# Design review: a minibinder against a DUF2288 domain-containing protein

The target was a DUF2288 domain-containing protein.

Target sequence: MKPGFSAKMPAFLLTDFLRIPPMTDQTSTLYAKLLGETAIIEWKALERFWAKGDLIWVDPNLDLIAVAEAMAENRSEIFAKWRSDGTVGPVSAEQALDLQSRDPEIWAVVVSPFIVIQVKGQEEA

Starting binder sequence: DRELERLVREHRRLVREIKRNSGNIRIVREKRRRLDYVYGRIMDLFRRNPELLDRYIQRVIRAWQSYSREERRAIVKARLEELEQ

Predicted starting complex, target first:
């Protein structure tokens, strides 16, 4: 992912504005399954899981499905790097309040026992 | 080939059933479990038959990507329901 990748770089075959690289021969079946089980879910349907500590935030500039895949494969080293970088981690109380207030469209995919979420990209004025 | 096609059709049917029955926890749990089983069967076929994987993986991916927003939403909600167990 790159700086300035806000609204101009449709290099991906995306169904619903997900930032996903083009499908290649290296695409795993797990990646494909997770992509097909990703949907827009409103905050109201997610908030009870935030209270339980089960929501994982993904920075808008990361590939949500790649993060979900890494979690499902227990790739703890790359996950630790994302936690250290601040790009992936538990949804904070500040983030939860913002989501409740703005009620944006949220991409969600379940990797039991966690739910991995990413706010759908939008450019603010 | 024929087994793969049958499993892909069953996967699509299960997704529709999950959407149709979204208000019934017992039916949704049953259909979600079967959906996971069908996924496992497809993966077993690909593992045992690498030439099928090379030939059909793109078509299977496209079939799963073609599910409607409402169907995908129903799948996610079914998995959220499972987490509450």

Every structure and binding effect described here was predicted by computation, not measured.

## 1. Y39R/I61W

With Y39R/I61W, the binder was predicted to bind the target far less avidly than the starting design. Binder Tyr39, in helix 2, had rested against target Lys33, and binder Ile61, in helix 3, against target Met23 and Ala32. The candidate could not be placed reliably on the target. Arginine may have been repelled by the lysine, or tryptophan may have been too bulky, but neither substitution was tried alone. The starting sequence remained the working design.

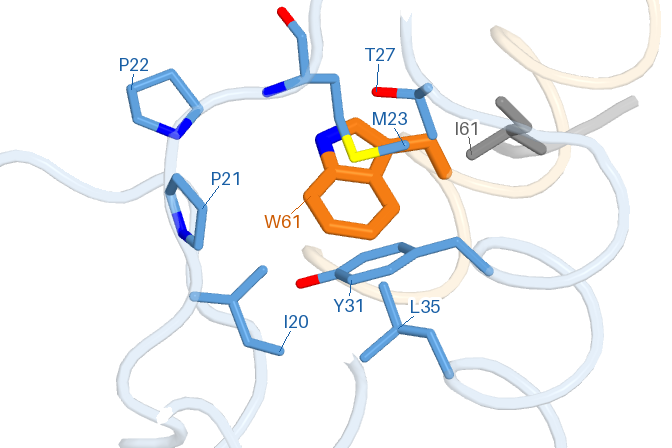
I61W overlaid on the earlier pose near target Met23, Thr27, Tyr31 and Leu35, with the old side chain gray, the new one orange and target residues blue. Each close-up shows one of several predicted models, with close polar atoms joined by dashes; the discussion ignores those that don't recur across predictions.

## 2. R73I

With R73I, the binder appeared in the model to bind the target more tightly. Binder Arg73, in helix 4, had formed a salt bridge with target Glu42, whereas isoleucine lay against target Ala39. A small nonpolar contact may have been worth more here than an ion pair competing with water.

Elsewhere, binder Asp36 gained a salt bridge to target Lys33, binder Tyr39 reached target Thr29, and binder Arg72 hydrogen-bonded to the backbone of target Thr38. Binder Gln65 and Leu80 lost contact with target Leu35 and Val110, respectively. R73I entered the working design.

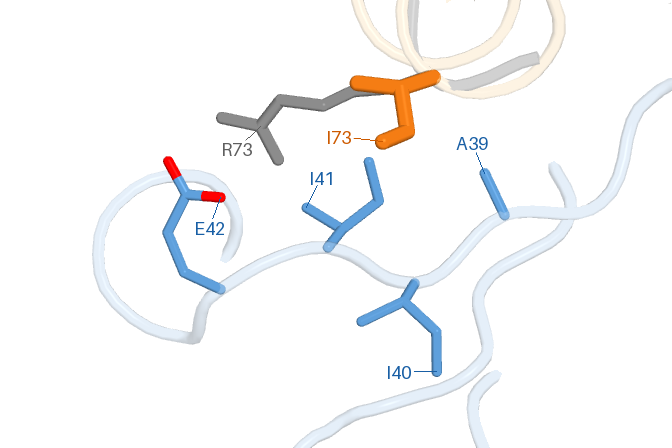
R73I beside target Ala39, Ile40, Ile41 and Glu42.

## 3. L80Y/E84Y

After L80Y/E84Y, the computed affinity for the target was much lower. Binder Leu80, in helix 4, had sat among the hydrophobic target residues Leu46, Phe49 and Ile115. Just past that helix, binder Glu84 had touched target Phe49 and formed a salt bridge with target Arg48. No dependable pose emerged for the candidate. A larger, hydroxyl-bearing ring may have fitted poorly at position 80, and tyrosine at 84 could not keep the ion pair, but their effects were not separated. Both were dropped.

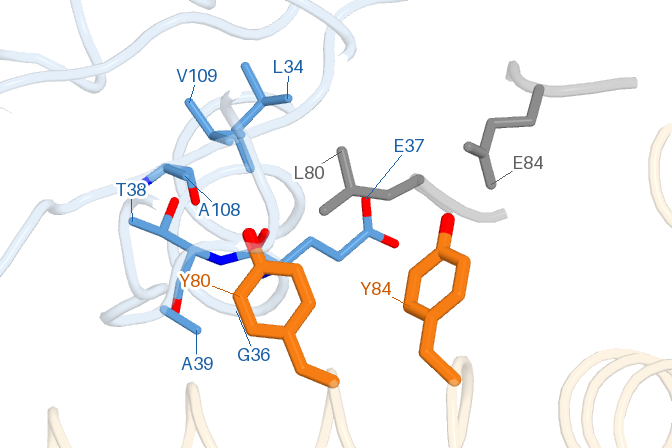
L80Y/E84Y superimposed on the earlier pose, with target Leu34, Glu37, Thr38 and Ala108 among the residues drawn.

## 4. V76F

With V76F, predicted binding came out far weaker than for the working design. Binder Val76, in helix 4, had fitted against target Thr38, Ala39 and Ile41. Phenylalanine left Thr38 and extended to target Leu46, Ala108, Val109, Val110 and Ile115, and the binder shifted. Binder Arg69 gained a salt bridge to target Glu105, but binder Arg72, Ile73 and Lys77 lost their packing along the target loop from Thr38 to Ile41. The ring probably pried the helix away from that loop, at a cost its own new contacts could not repay. Val76 was retained.

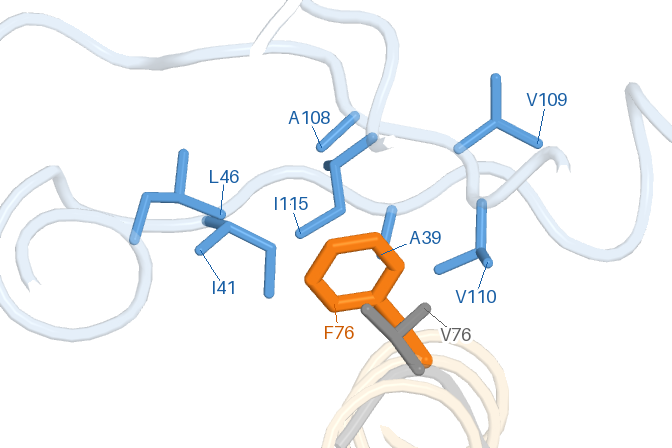
V76F with target Ala39, Ile41, Leu46, Val110 and Ile115.

## 5. W64Y

For the W64Y variant, the modelled interface with the target bound much worse. Binder Trp64, in helix 3, had covered target Thr29, Ala32 and Lys33, while tyrosine only grazed target Leu35 and Gly36 in a displaced pose. Binder Asp36 moved away from the like charge of target Glu37 but lost its salt bridge to target Lys33, and binder Tyr39 left target Thr29. In this sequence, the broad indole ring seemed to help hold helices 2 and 3 in position. The working design was unchanged.

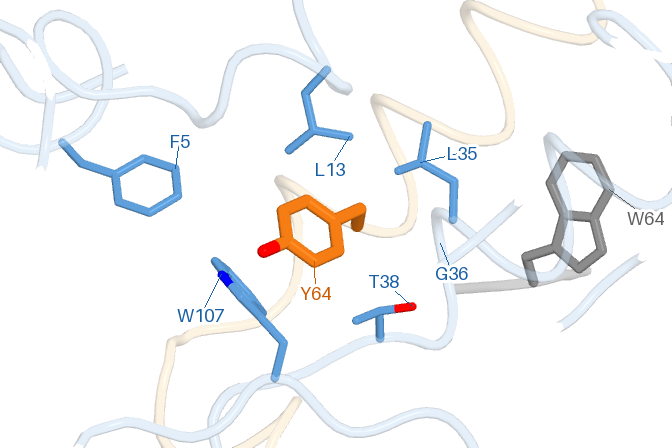
W64Y with the old binder laid onto the new pose, near target Leu35, Gly36, Thr38 and Trp107.

## 6. R79L

With R79L, the binder was expected to bind the target much less avidly. Binder Arg79, in helix 4, had formed a salt bridge with target Glu37, a hydrogen bond with target Ser112 and a packing contact with target Val110, although it lay near the positive charge of target Lys33. The leucine candidate had no trustworthy placement. Leucine could supply neither polar interaction, and that loss presumably outweighed any relief from repulsion. The substitution was set aside.

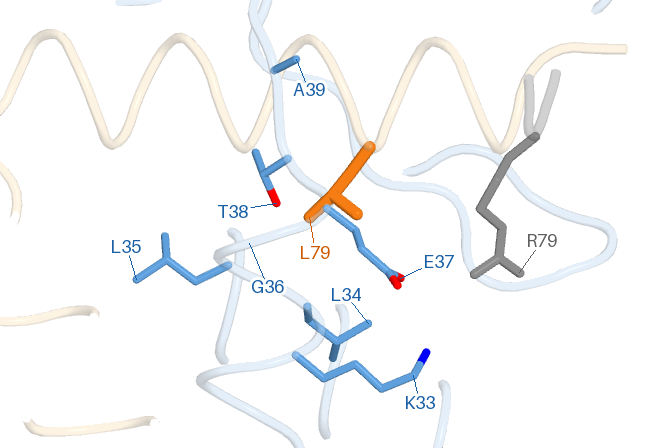
R79L overlaid on the earlier pose beside the target stretch from Lys33 to Ala39.

## 7. R79L/E84S

After R79L/E84S, the predicted affinity was far lower than that of the working design. The pair removed the binder's salt bridges to target Glu37 and Arg48, and the bound arrangement was again uncertain. Since R79L alone had produced a large loss, the result said little about serine at position 84, except that it did not rescue the leucine. Neither substitution was kept.

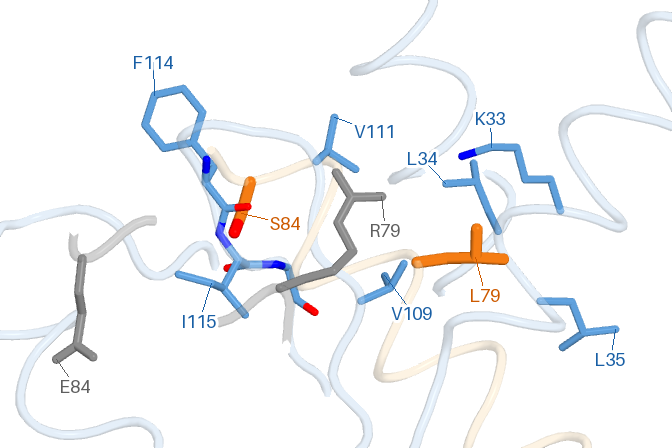
R79L/E84S placed on the earlier pose, with target Lys33, Val109, Phe114 and Ile115 among the residues shown.

## 8. R47S

With R47S, computed binding came out much weaker than for the working design. Binder Arg47, in helix 2, had only brushed target Gln26, and serine made no lasting contact. The pose moved, and binder Tyr39 lost its packing against target Thr29. So faint an original contact did not explain the size of the loss, though an indirect role in the binder's fold or charge balance was possible. Arg47 stayed.

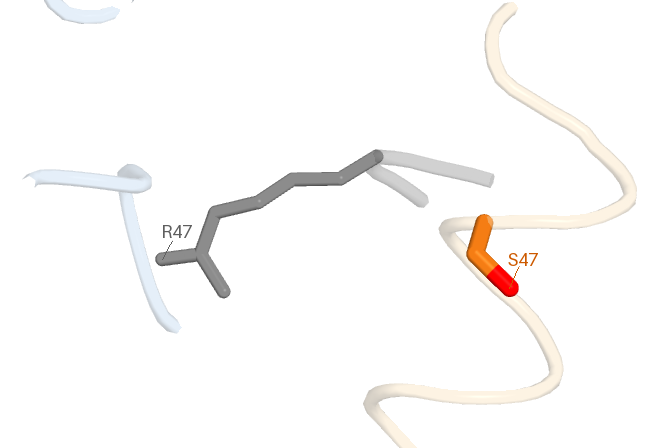
R47S with the old binder laid onto the new pose and no target residue near enough to draw.

## 9. R79I

For the R79I variant, the interface was predicted to bind far worse. Like leucine, isoleucine could not replace the salt bridge from binder Arg79 to target Glu37 or its hydrogen bond to target Ser112, and no reliable complex was obtained. The similar result with differently branched side chains suggested that the missing reach and polarity mattered more than the shape of the replacement. The working design kept arginine.

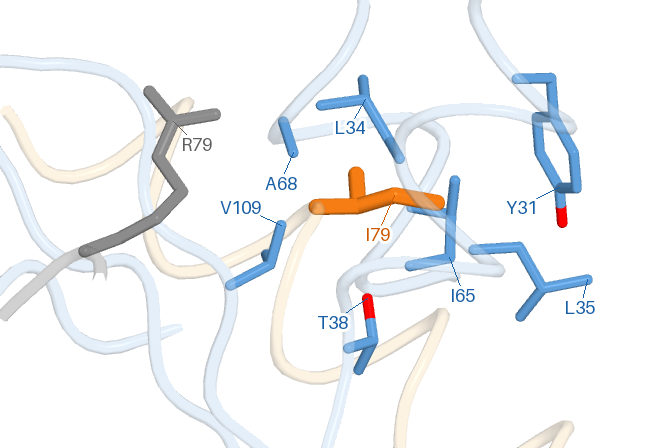
R79I superimposed on the earlier pose near target Tyr31, Leu34, Leu35 and Thr38.

## 10. Y39F/I57L

With Y39F/I57L, the prediction was for much less avid binding. Binder Tyr39 had leaned on target Thr29 and Lys33, and binder Ile57, in helix 3, on target Asp25 and Thr29. Although both substitutions were conservative, the candidate's position on the target could not be established. Loss of the hydroxyl, altered branching at position 57, or both may have disturbed the fit around target Thr29. The pair was discarded.

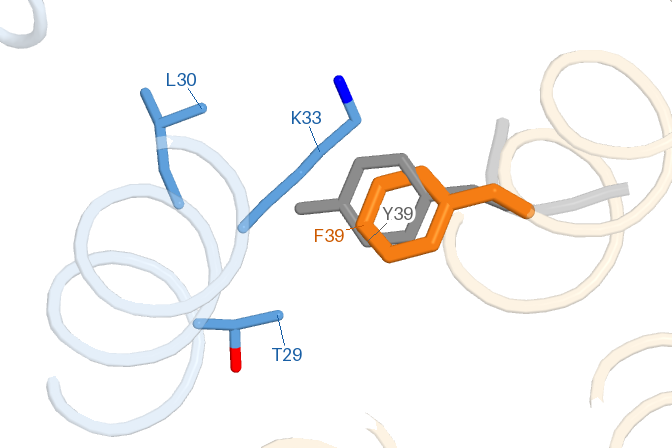
Y39F overlaid on the earlier pose with target Thr29, Leu30 and Lys33.

## 11. L53K/Y67F

With L53K/Y67F, the modelled binder appeared to hold the target more tightly. Binder Leu53, in helix 3, had touched target Asp25, but lysine made no persistent contact, so a new salt bridge was not the evident explanation. In the loop after that helix, binder Tyr67 had rested on target Gly36, which phenylalanine only skimmed.

The added contacts lay elsewhere. Binder Tyr39 gained hydrogen bonds to target Thr29 and the backbone of target Leu30, while binder Trp64 exchanged contact with target Thr29 for target Glu37. This subtle reseating may have produced the improvement, which could not be assigned to either substitution alone. Both joined R73I in the working design.

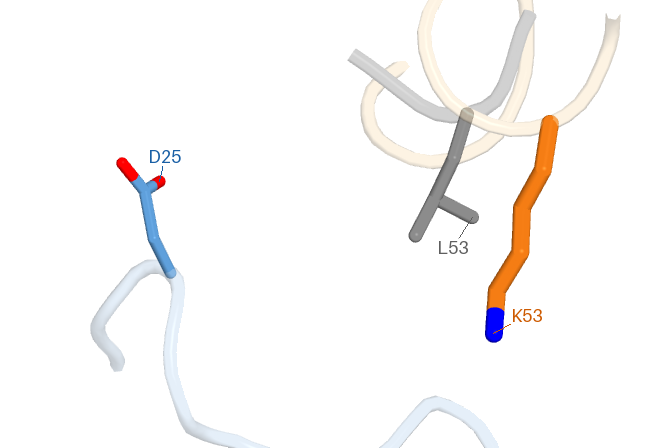
L53K shown with target Asp25.

## 12. F67M

After F67M, the computed affinity for the target was much lower. Methionine at binder position 67 touched target Gly36 as lightly as phenylalanine had, but binder Trp64 lost its contact with target Glu37. These small differences did not fully account for the drop. A rigid aromatic ring may have braced the binder's loop better than a flexible chain could. Phe67 was retained.

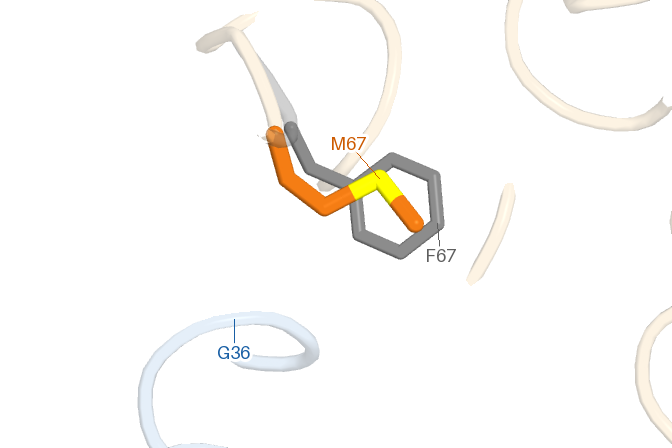
F67M next to target Gly36.

## 13. I73V

With I73V, predicted binding came out about equal to that of the working design. Valine at binder position 73 preserved the contact with target Ala39, suggesting that isoleucine's extra carbon contributed little against so small a partner. The working design kept Ile73.

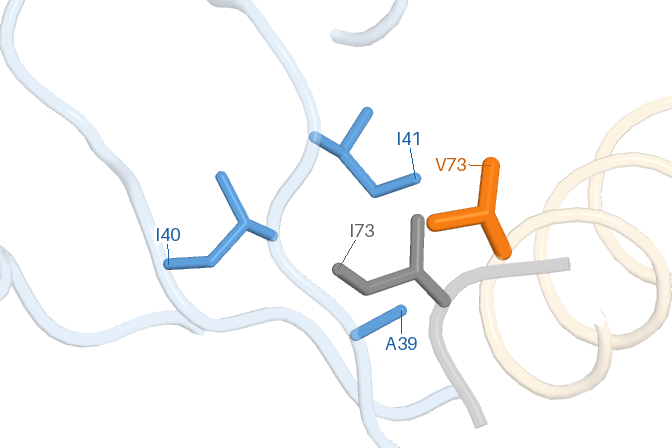
I73V beside target Ala39, Ile40 and Ile41.

## 14. E84Q

For the E84Q variant, the modelled interface bound essentially no differently. Glutamine at binder position 84 gave up the salt bridge to target Arg48 but still lay against target Arg48 and Phe49. Because glutamine is nearly the same shape as glutamate, this implied that the charge itself added little. The substitution was not carried forward.

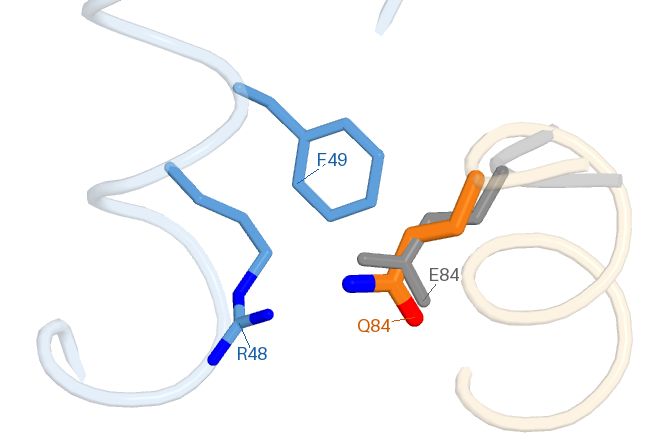
E84Q with target Arg48 and Phe49.

## 15. E81Y

With E81Y, the binder was expected to bind the target much as before. Neither glutamate nor tyrosine at binder position 81, in helix 4, engaged the target consistently, which probably explained why a large change in chemistry was tolerated. Glu81 remained.

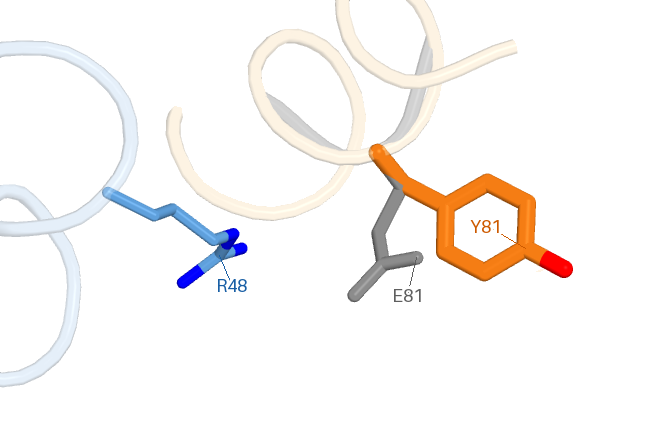
E81Y shown with target Arg48.

## 16. W64Y

With W64Y, now made on a working design carrying L53K/Y67F, the binder appeared in the prediction to bind more tightly. Binder Tyr64 kept tryptophan's contacts with target Ala32 and Lys33 and shed the one with target Glu37. No new contact accounted for the gain.

In candidate 5, the same substitution had displaced the binder and sharply weakened predicted binding. The two backgrounds differed only by L53K/Y67F, so the hydrogen bonds that binder Tyr39 gained with that pair may have steadied the pose enough to accommodate a smaller ring. W64Y entered the working design.

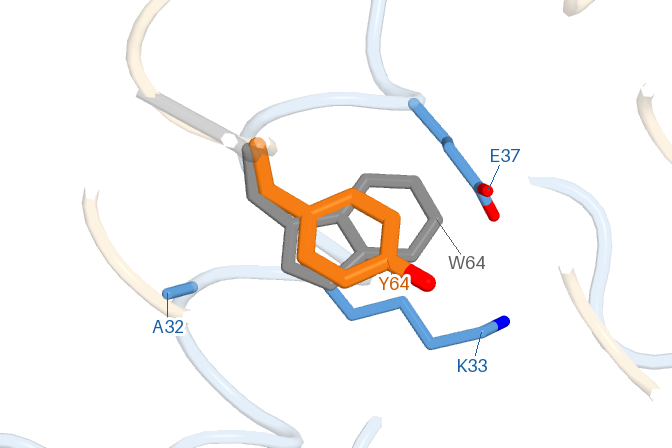
W64Y beside target Ala32, Lys33 and Glu37.

## 17. I73M

After I73M, the predicted affinity for the target was about the same. Binder Ile73 had sat against target Ala39, whereas methionine made glancing contact with target Ala39, Ile40 and Ile41. Together with the valine result, this suggested that the position accepted nonpolar side chains of several shapes. Ile73 was kept.

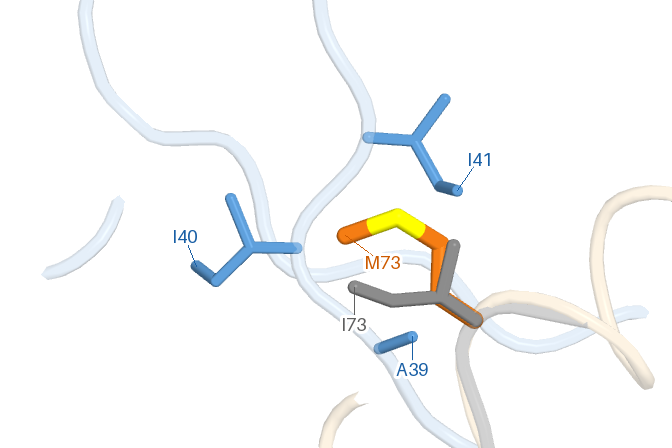
I73M with target Ala39, Ile40 and Ile41.

## The final design

Candidate 16 was the best overall. It carried L53K/W64Y/Y67F/R73I, had a confidently modelled interface, and was predicted to bind far better than the starting design.

Final binder sequence: DRELERLVREHRRLVREIKRNSGNIRIVREKRRRLDYVYGRIMDLFRRNPELKDRYIQRVIRAYQSFSREERIAIVKARLEELEQ

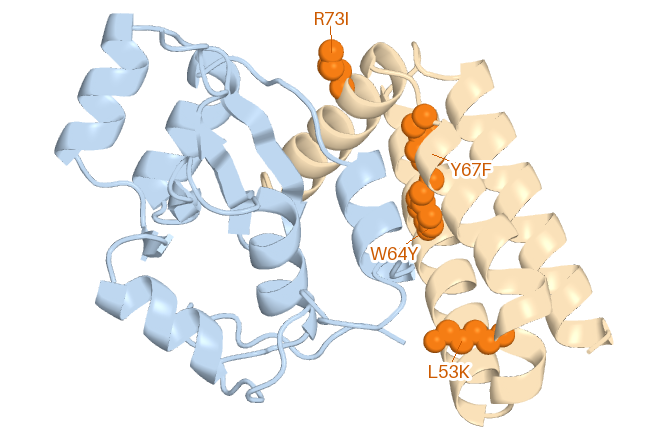
The whole final complex, with the target pale blue, the binder pale orange and the side chains that differ from the start as orange spheres.

## What this target wants from a binder

The predictions favored a binder whose helix 4 laid aliphatic side chains along the target. Binder Val76 met target Thr38, Ala39 and Ile41, while binder Leu80 and Leu83 shared target Phe49 and Ile115, although Leu83 was never varied. At binder position 73, isoleucine was preferred to arginine, and valine or methionine served about as well. Position 79 favored arginine over leucine or isoleucine. In the final model it touched target Val110 and hydrogen-bonded to target Ser112, though its earlier salt bridge was no longer seen.

Binder helices 2 and 3 covered the target helix around Thr29, Ala32 and Lys33. The favored arrangement there had a hydrogen-bonding tyrosine at binder position 39, nonpolar Met43, Ile57 and Ile61, and aromatic rings at 64 and in the following loop at 67. Tyrosine was preferred at 64 only once L53K/Y67F was present, so a rejected substitution could merit another look after the background changed.

The predictions argued against a bulky ring at binder position 76, aliphatic replacements at 79, methionine at 67 and serine at 47, even though the last two positions had little direct contact with the target. They also disfavored Y39R/I61W, Y39F/I57L and L80Y/E84Y as pairs. Besides position 73, the room for variation lay at 81, which accepted tyrosine, and at 84, where neutral glutamine preserved the packing.